The target was a FeoA family protein from Bacillota, one of the small proteins associated with bacterial ferrous iron uptake. The binder was a 124-residue nanobody.

Target sequence, possibly one domain of the protein: MALYELRKNQKCTIEKMPSNSLLQSLGLRQGIVVSVMSKQPFGGPIVVKVGNRSIAVDKDIAKNIEIKVVS

Starting nanobody: QVQLQESGGGLVQPGGSLRLSCAASGFTFSDHSFSWVRQAPGEGREWVSGIDSSGSEKDYADSVKGRFTIARDNVKNTLYLLMDSLKSDDTAVYYCAKYPRIGIVEGEDALASWGQGTQVTVSS

Modelled complex:
Amino acid sequence: MALYELRKNQKCTIEKMPSNSLLQSLGLRQGIVVSVMSKQPFGGPIVVKVGNRSIAVDKDIAKNIEIKVVS
Amino acid sequence: QVQLQESGGGLVQPGGSLRLSCAASGFTFSDHSFSWVRQAPGEGREWVSGIDSSGSEKDYADSVKGRFTIARDNVKNTLYLLMDSLKSDDTAVYYCAKYPRIGIVEGEDALASWGQGTQVTVSS
């Protein structure tokens, strides 16, 4: 399922994502666990926590990140 | 350098129409998704409508569905909100909001750049 489908307070593991050096430099990589901090209305980004940082990811990009729900 | 300039607001009677514009500069407009957000006096901000970077996906708050249309022109770097069948409850300052594609934010909110807003007043 896609990262953008998650709701606030859900956690997931990143399974697949597009090649993007900025995502990787911010710590969004295959195999990491992230949690959803907030989700803007349709058309807005999803905010996830990666380690100690909160990262906003636009809808287009988040729809192409495959995840597995952890909790 | 990011600049967003809303315009097109005004005073209208109930049932009237307005077209809001948001002129953008200082960034690659076509890379970003946008929303219109409004704020009435003494109220919190209310999300109105959103549009993705290509313009292919659009959404609306239930309170405006069927009356408002969001659009974008990626050649003119301009976001639009066409408002029809206006009601007194639509009275607010309307802002366009730019979202990051990927970025570090503080806390739980996706910070969005927005302009000064444009006043829409619907009164009989």

The site included a target strand (Arg53 to Val57), a hydrophobic helical patch (Leu22, Leu23, Leu26, Ile61), the loop around Phe42 and a charged stretch (Asp58, Lys59, Asp60). All structures and binding effects here were computed, so treat them as plausible guesses rather than measurements. Numbering runs sequentially along each chain, not by an antibody scheme, and residues below are the nanobody's unless marked as the target's.

## Variant 1: p.Tyr99Glu and p.Val105Tyr

In CDR3, Tyr99 rested against target Gln40, Gly44 and Pro45, while Val105 touched target Val47 and paired backbones with target Ser54. Predicted binding fell sharply with these mutations. No reliable pose emerged, and either losing the ring at 99 or adding bulk at 105 could have been responsible.

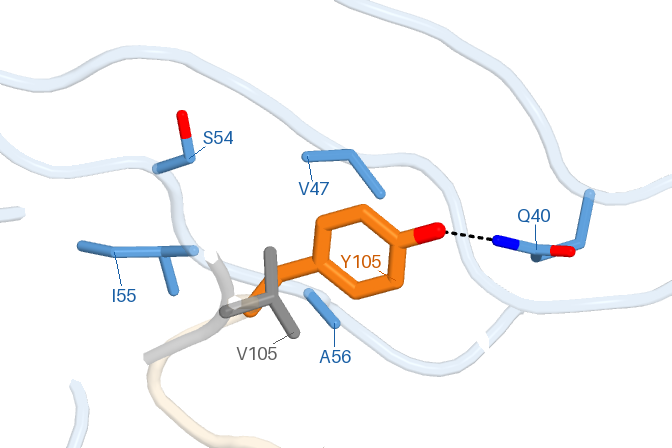
p.Val105Tyr near target Gln40, Val47 and Ser54 to Ala56, with the old side chain gray, the new one orange and the target's residues blue. Only one of the repeated predictions is pictured each time, with dashes for its possible hydrogen bonds; only those that persist from model to model count as bonds in the text.

## Variant 2: p.Lys58Thr and p.Gly107Pro

Lys58 in CDR2 grazed target Phe42, and the backbone of Gly107 in CDR3 hydrogen-bonded to target Ser54. Upon mutation, the complex was predicted to form far more readily, and this variant became the parent.

Both new residues made only glancing contacts, but Trp47 gained target Phe42, and Asp52 gained target Gly43 and a salt bridge to target Lys59. Glu108 and Ala110 lost some contacts. Proline may have stiffened CDR3 in a useful shape, though neither mutation was tested alone.

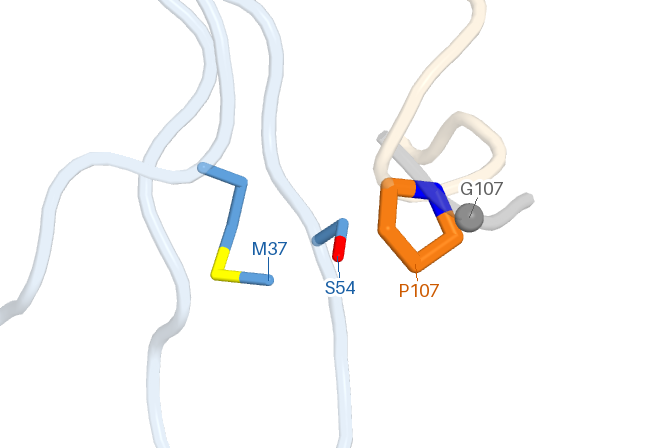
p.Gly107Pro beside target Met37 and Ser54.

## Variant 3: p.Gly50Arg and p.Tyr99Leu

Gly50 in CDR2 lay just within reach of target Phe42, and Tyr99 sat against target Gln40, Phe42 and Pro45. Given these mutations, expected binding was greatly diminished. The nanobody could not be placed with confidence. Arginine may have crowded the target loop, or leucine may have been a poor substitute for a flat ring.

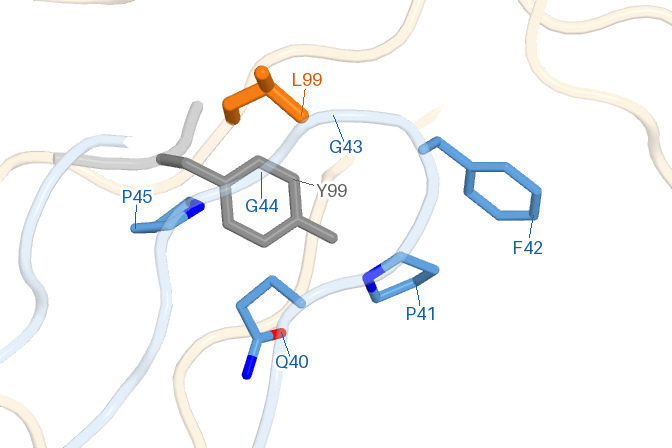
p.Tyr99Leu with target Gln40 to Pro45.

## Variant 4: p.Gly103Ala and p.Pro107Asp

In CDR3, Gly103 paired backbones with target Ala56, and Pro107 skimmed target Met37, Ser38, Val47 and Ser54. Relative to the parent, this variant was predicted to bind far worse. Ala103 kept the backbone hydrogen bond, while Asp107 found no lasting contact. Strain from the added methyl or an unwelcome charge at 107 could have contributed.

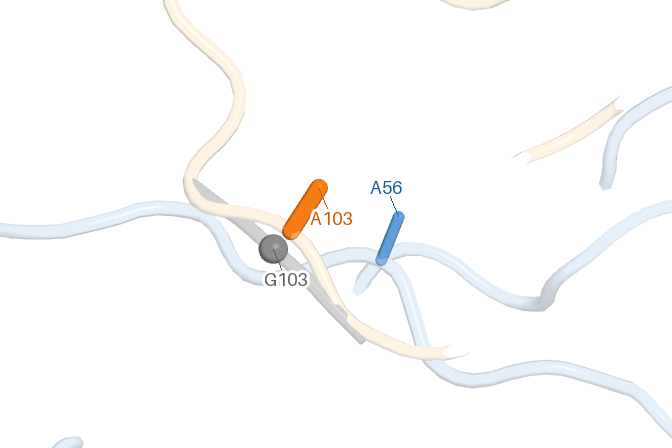
p.Gly103Ala opposite target Ala56.

## Variant 5: p.Asp52Thr

Asp52 in CDR2 touched target Gly43 and formed a salt bridge with target Lys59. With threonine there, computed binding went down steeply. Thr52 met target Asp60 instead, the pose moved, and the salt bridges from Glu57 to target Lys59 and Arg101 to target Asp58 disappeared. The carboxylate had probably helped hold CDR2 in register.

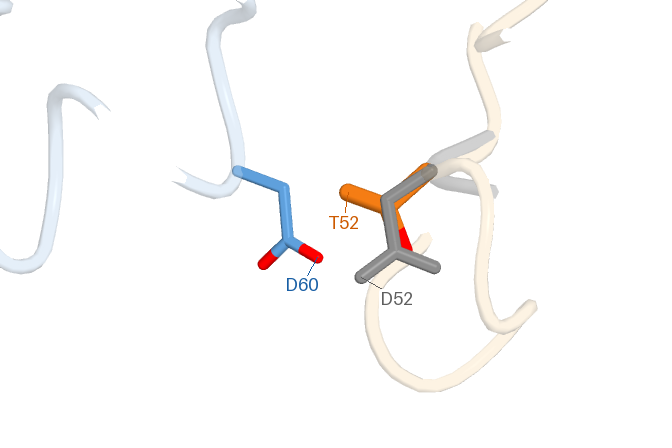
p.Asp52Thr near target Asp60, with the parent overlaid on the new pose.

## Variant 6: p.Gly50Met

Gly50 only brushed target Phe42. Upon its change to methionine, the modelled complex formed much less readily. There was no dependable pose to inspect, but this single mutation suggested that glycine's lack of a side chain left room for the target loop.

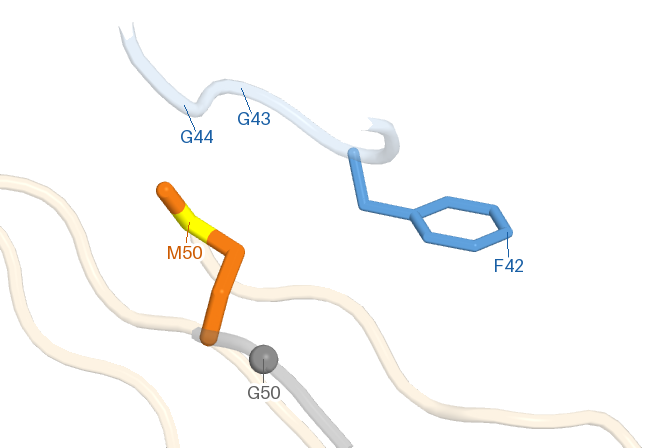
p.Gly50Met beside target Phe42, Gly43 and Gly44.

## Variant 7: p.Glu57Ala

Glu57 in CDR2 leaned on target Phe42 and formed a salt bridge with target Lys59. Given alanine, expected binding was essentially unaltered, and the parent was kept. Ala57 hardly reached target Phe42, and Asp52 lost target Gly43. The missing bridge was apparently dispensable, perhaps because Asp52 still paired with the same lysine.

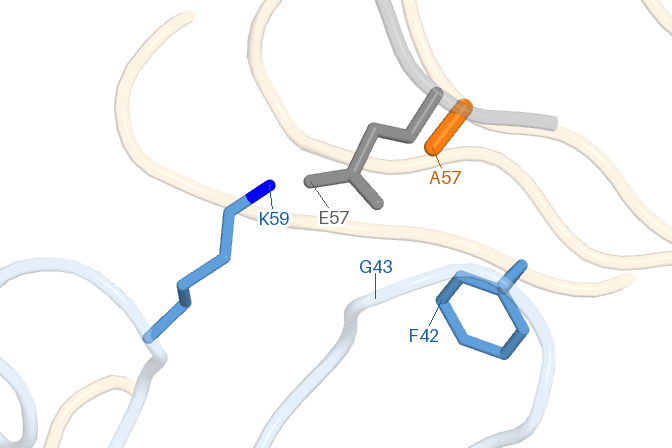
p.Glu57Ala with target Phe42, Gly43 and Lys59.

## Variant 8: p.Glu106Asp and p.Pro107Asp

Both CDR3 residues lightly touched target Ser54, and Pro107 also grazed target Met37, Ser38 and Val47. Compared with the parent, predicted binding was far worse. No trustworthy pose was available to explain this, although adjacent aspartates might have disturbed the loop's shape.

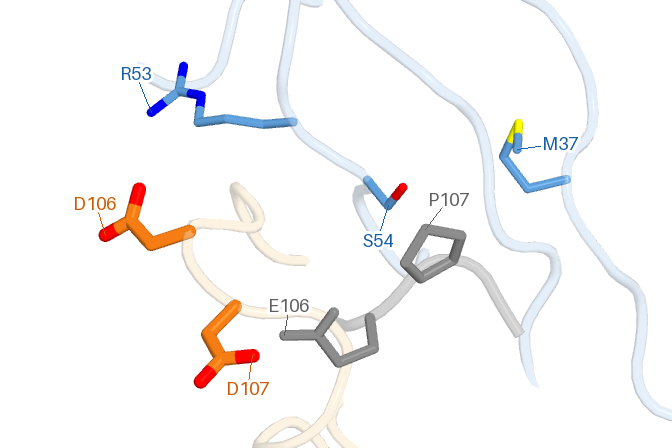
p.Glu106Asp and p.Pro107Asp overlaid on the parent's pose, near target Met37, Arg53 and Ser54.

## Variant 9: p.Ser35Gly and p.Pro100Val

Ser35 in CDR1 made marginal contact with target Phe42, and Pro100 in CDR3 rested on target Ala56. Predicted binding stayed about level, so neither mutation was kept. Gly35 had no stable contact, Val100 still covered target Ala56, and Ala110 gained target Gln40 and Pro45. Another small hydrophobic residue seemed adequate at 100.

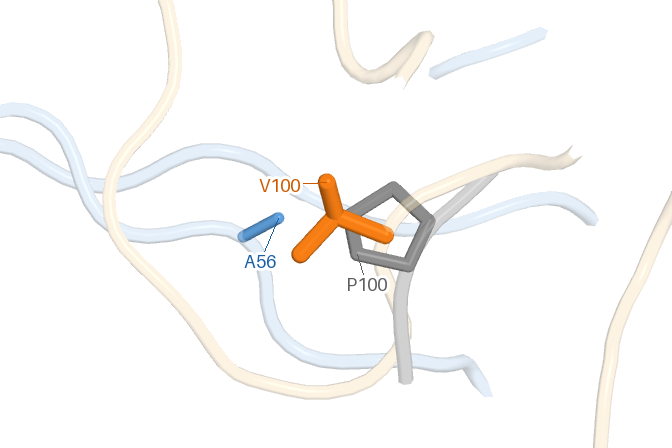
p.Pro100Val next to target Ala56.

## Variant 10: p.Glu57Trp and p.Val105Tyr

Glu57 engaged target Phe42 and Lys59, while Val105 nestled among target Val47, Ser54 and Ala56. Upon these mutations, the complex was predicted to form far less readily. No convincing pose remained. Since alanine had been tolerated at 57, aromatic bulk at one or both positions was a likelier cause than the lost charge.

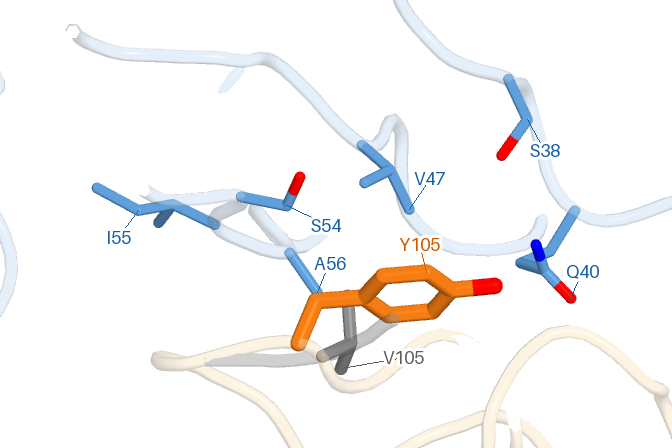
p.Val105Tyr among target Ser38, Gln40, Val47 and Ser54 to Ala56.

## Variant 11: p.Pro107Glu

Pro107 sat at the interface's edge, just meeting target Met37, Ser38, Val47 and Ser54. Given glutamate, expected binding was much diminished. Glu107 held no persistent contact, and Asp52, Asp59 and Tyr99 lost packing against target Gly43, Pro41 and Phe42, respectively. Variant 4 showed the same losses, suggesting that an acid here altered how the whole binder was seated.

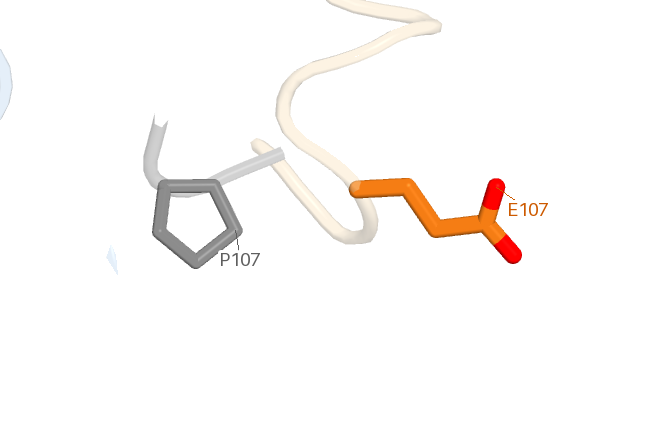
p.Pro107Glu with the parent overlaid on the new pose and no target residue near enough to draw.

## Variant 12: p.Tyr99His

Tyr99 lay across target Gln40, Phe42 and Pro45. Relative to the parent, the histidine variant was predicted to bind much worse. His99 touched target Gly44 and Pro45 in a shifted pose, and both salt bridges to target Lys59 were lost. Tyrosine's larger ring probably braced the target loop, consistent with variants 1 and 3.

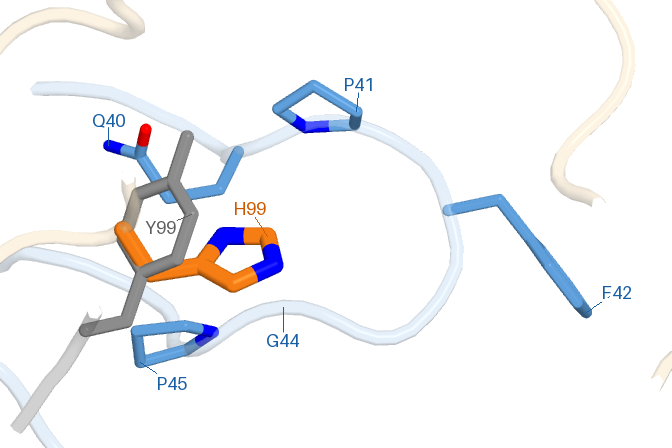
p.Tyr99His with target Gln40, Pro41, Phe42, Gly44 and Pro45.

## Variant 13: p.Asp52Leu

Asp52 contacted target Gly43 and paired with the charge of target Lys59. With leucine, modelled binding dropped heavily. Leu52 lay against target Lys59 and Asp60, the pose shifted, and Glu57 traded target Lys59 for target Lys63. As with threonine, neutral packing apparently could not replace the charge pair.

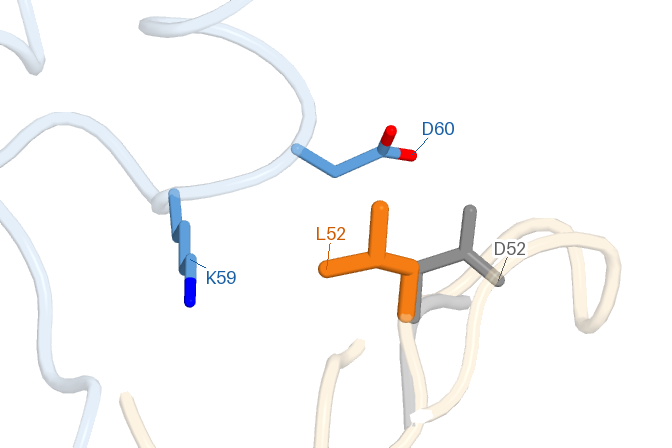
p.Asp52Leu near target Lys59 and Asp60, with the parent overlaid on the new pose.

## Variant 14: p.Leu111Val

Leu111 in CDR3 had no consistent contact with the target. Upon its change to valine, the complex was predicted to form more readily, making this the new parent. Val111 had no steady partner either, so contacts did not explain the gain. An effect on the loop's own packing was one possibility.

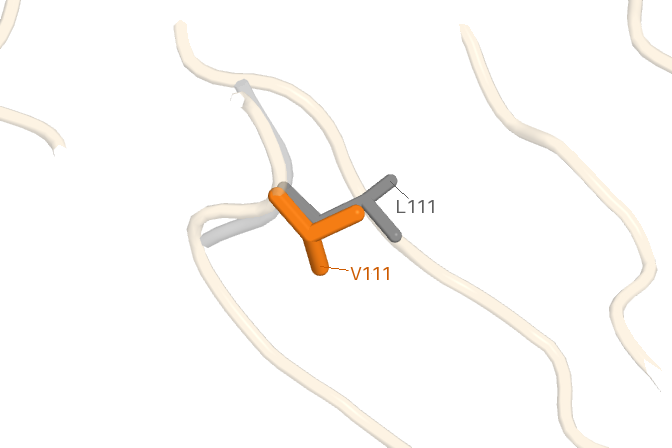
p.Leu111Val, with no target residue near enough to draw.

## Variant 15: p.Ile102Leu

Ile102 in CDR3 sat on target Leu22, Leu23 and Ile61. Given leucine, expected binding was about unchanged, and the parent stayed. Leu102 also reached target Leu26 and Val57, while Arg101 lost its salt bridge to target Asp58. This greasy patch seemed to accept either isomer.

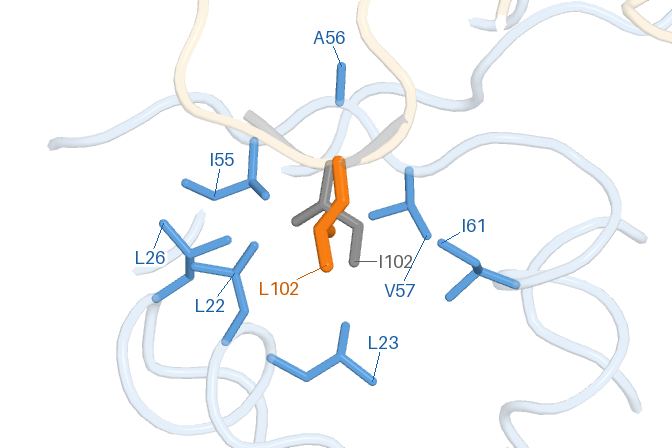
p.Ile102Leu among target Leu22, Leu23, Leu26, Val57 and Ile61.

## Variant 16: p.Pro107Leu and p.Ala110Val

In the parent's CDR3, Pro107 grazed target Ser54 and Ala110 touched target Gln40. The variant was predicted to bind about as well as the parent and was not kept. Leu107 packed against target Met37, Val110 retained target Gln40, and Asp52 added packing with target Lys59. Hydrophobic contact may have made up for proline's rigidity.

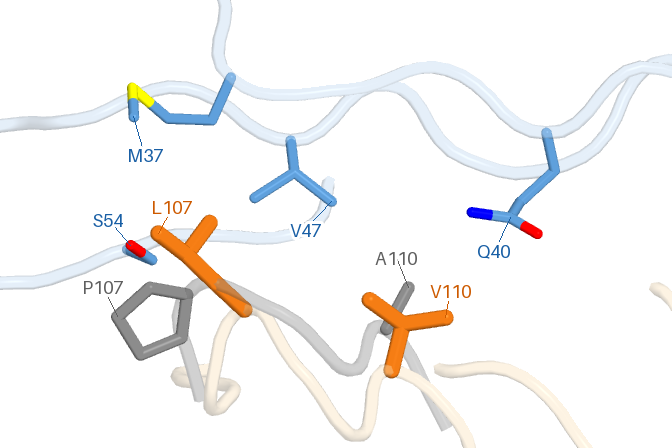
p.Pro107Leu and p.Ala110Val with target Met37, Gln40, Val47 and Ser54.

## The resulting design

The best design was variant 14, carrying p.Lys58Thr, p.Gly107Pro and p.Leu111Val. It had a confidently modelled interface and was predicted to bind far better than the starting nanobody.

Final sequence: QVQLQESGGGLVQPGGSLRLSCAASGFTFSDHSFSWVRQAPGEGREWVSGIDSSGSETDYADSVKGRFTIARDNVKNTLYLLMDSLKSDDTAVYYCAKYPRIGIVEPEDAVASWGQGTQVTVSS

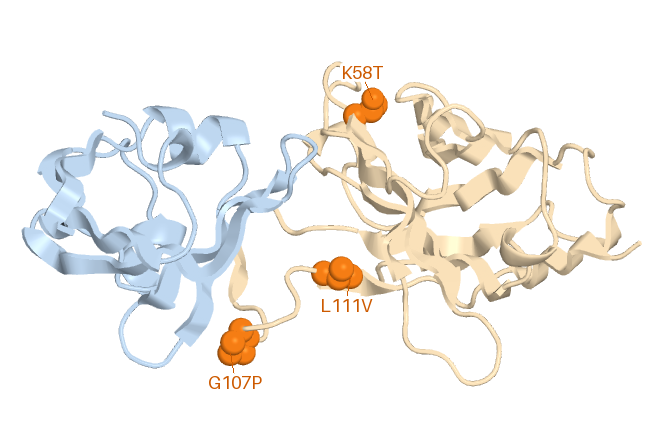
The whole final complex, with the target pale blue, the nanobody pale orange and side chains differing from the start as orange spheres.

The predictions favored a CDR3 running along the target strand, with Arg101, Gly103 and Val105 pairing backbones with target Asp58, Ala56 and Ser54. Isoleucine or leucine at 102 covered the helical patch alongside Ile104, and Arg101 formed salt bridges with target Asp58 and Asp60, though positions 101 and 104 were never varied. Around target Phe42, where Trp47 and Asp59 also packed, the preferred residues were tyrosine at 99, glycine at 50 and an aspartate at 52 to meet target Lys59. Valine was favored at 111 and a nonpolar residue at 107.

The predictions argued against large side chains at 50, neutral replacements at 52, smaller residues at 99 and acids at 107. Tyrosine at 105, tryptophan at 57 and alanine at 103 also looked risky, although each was only tried alongside another mutation.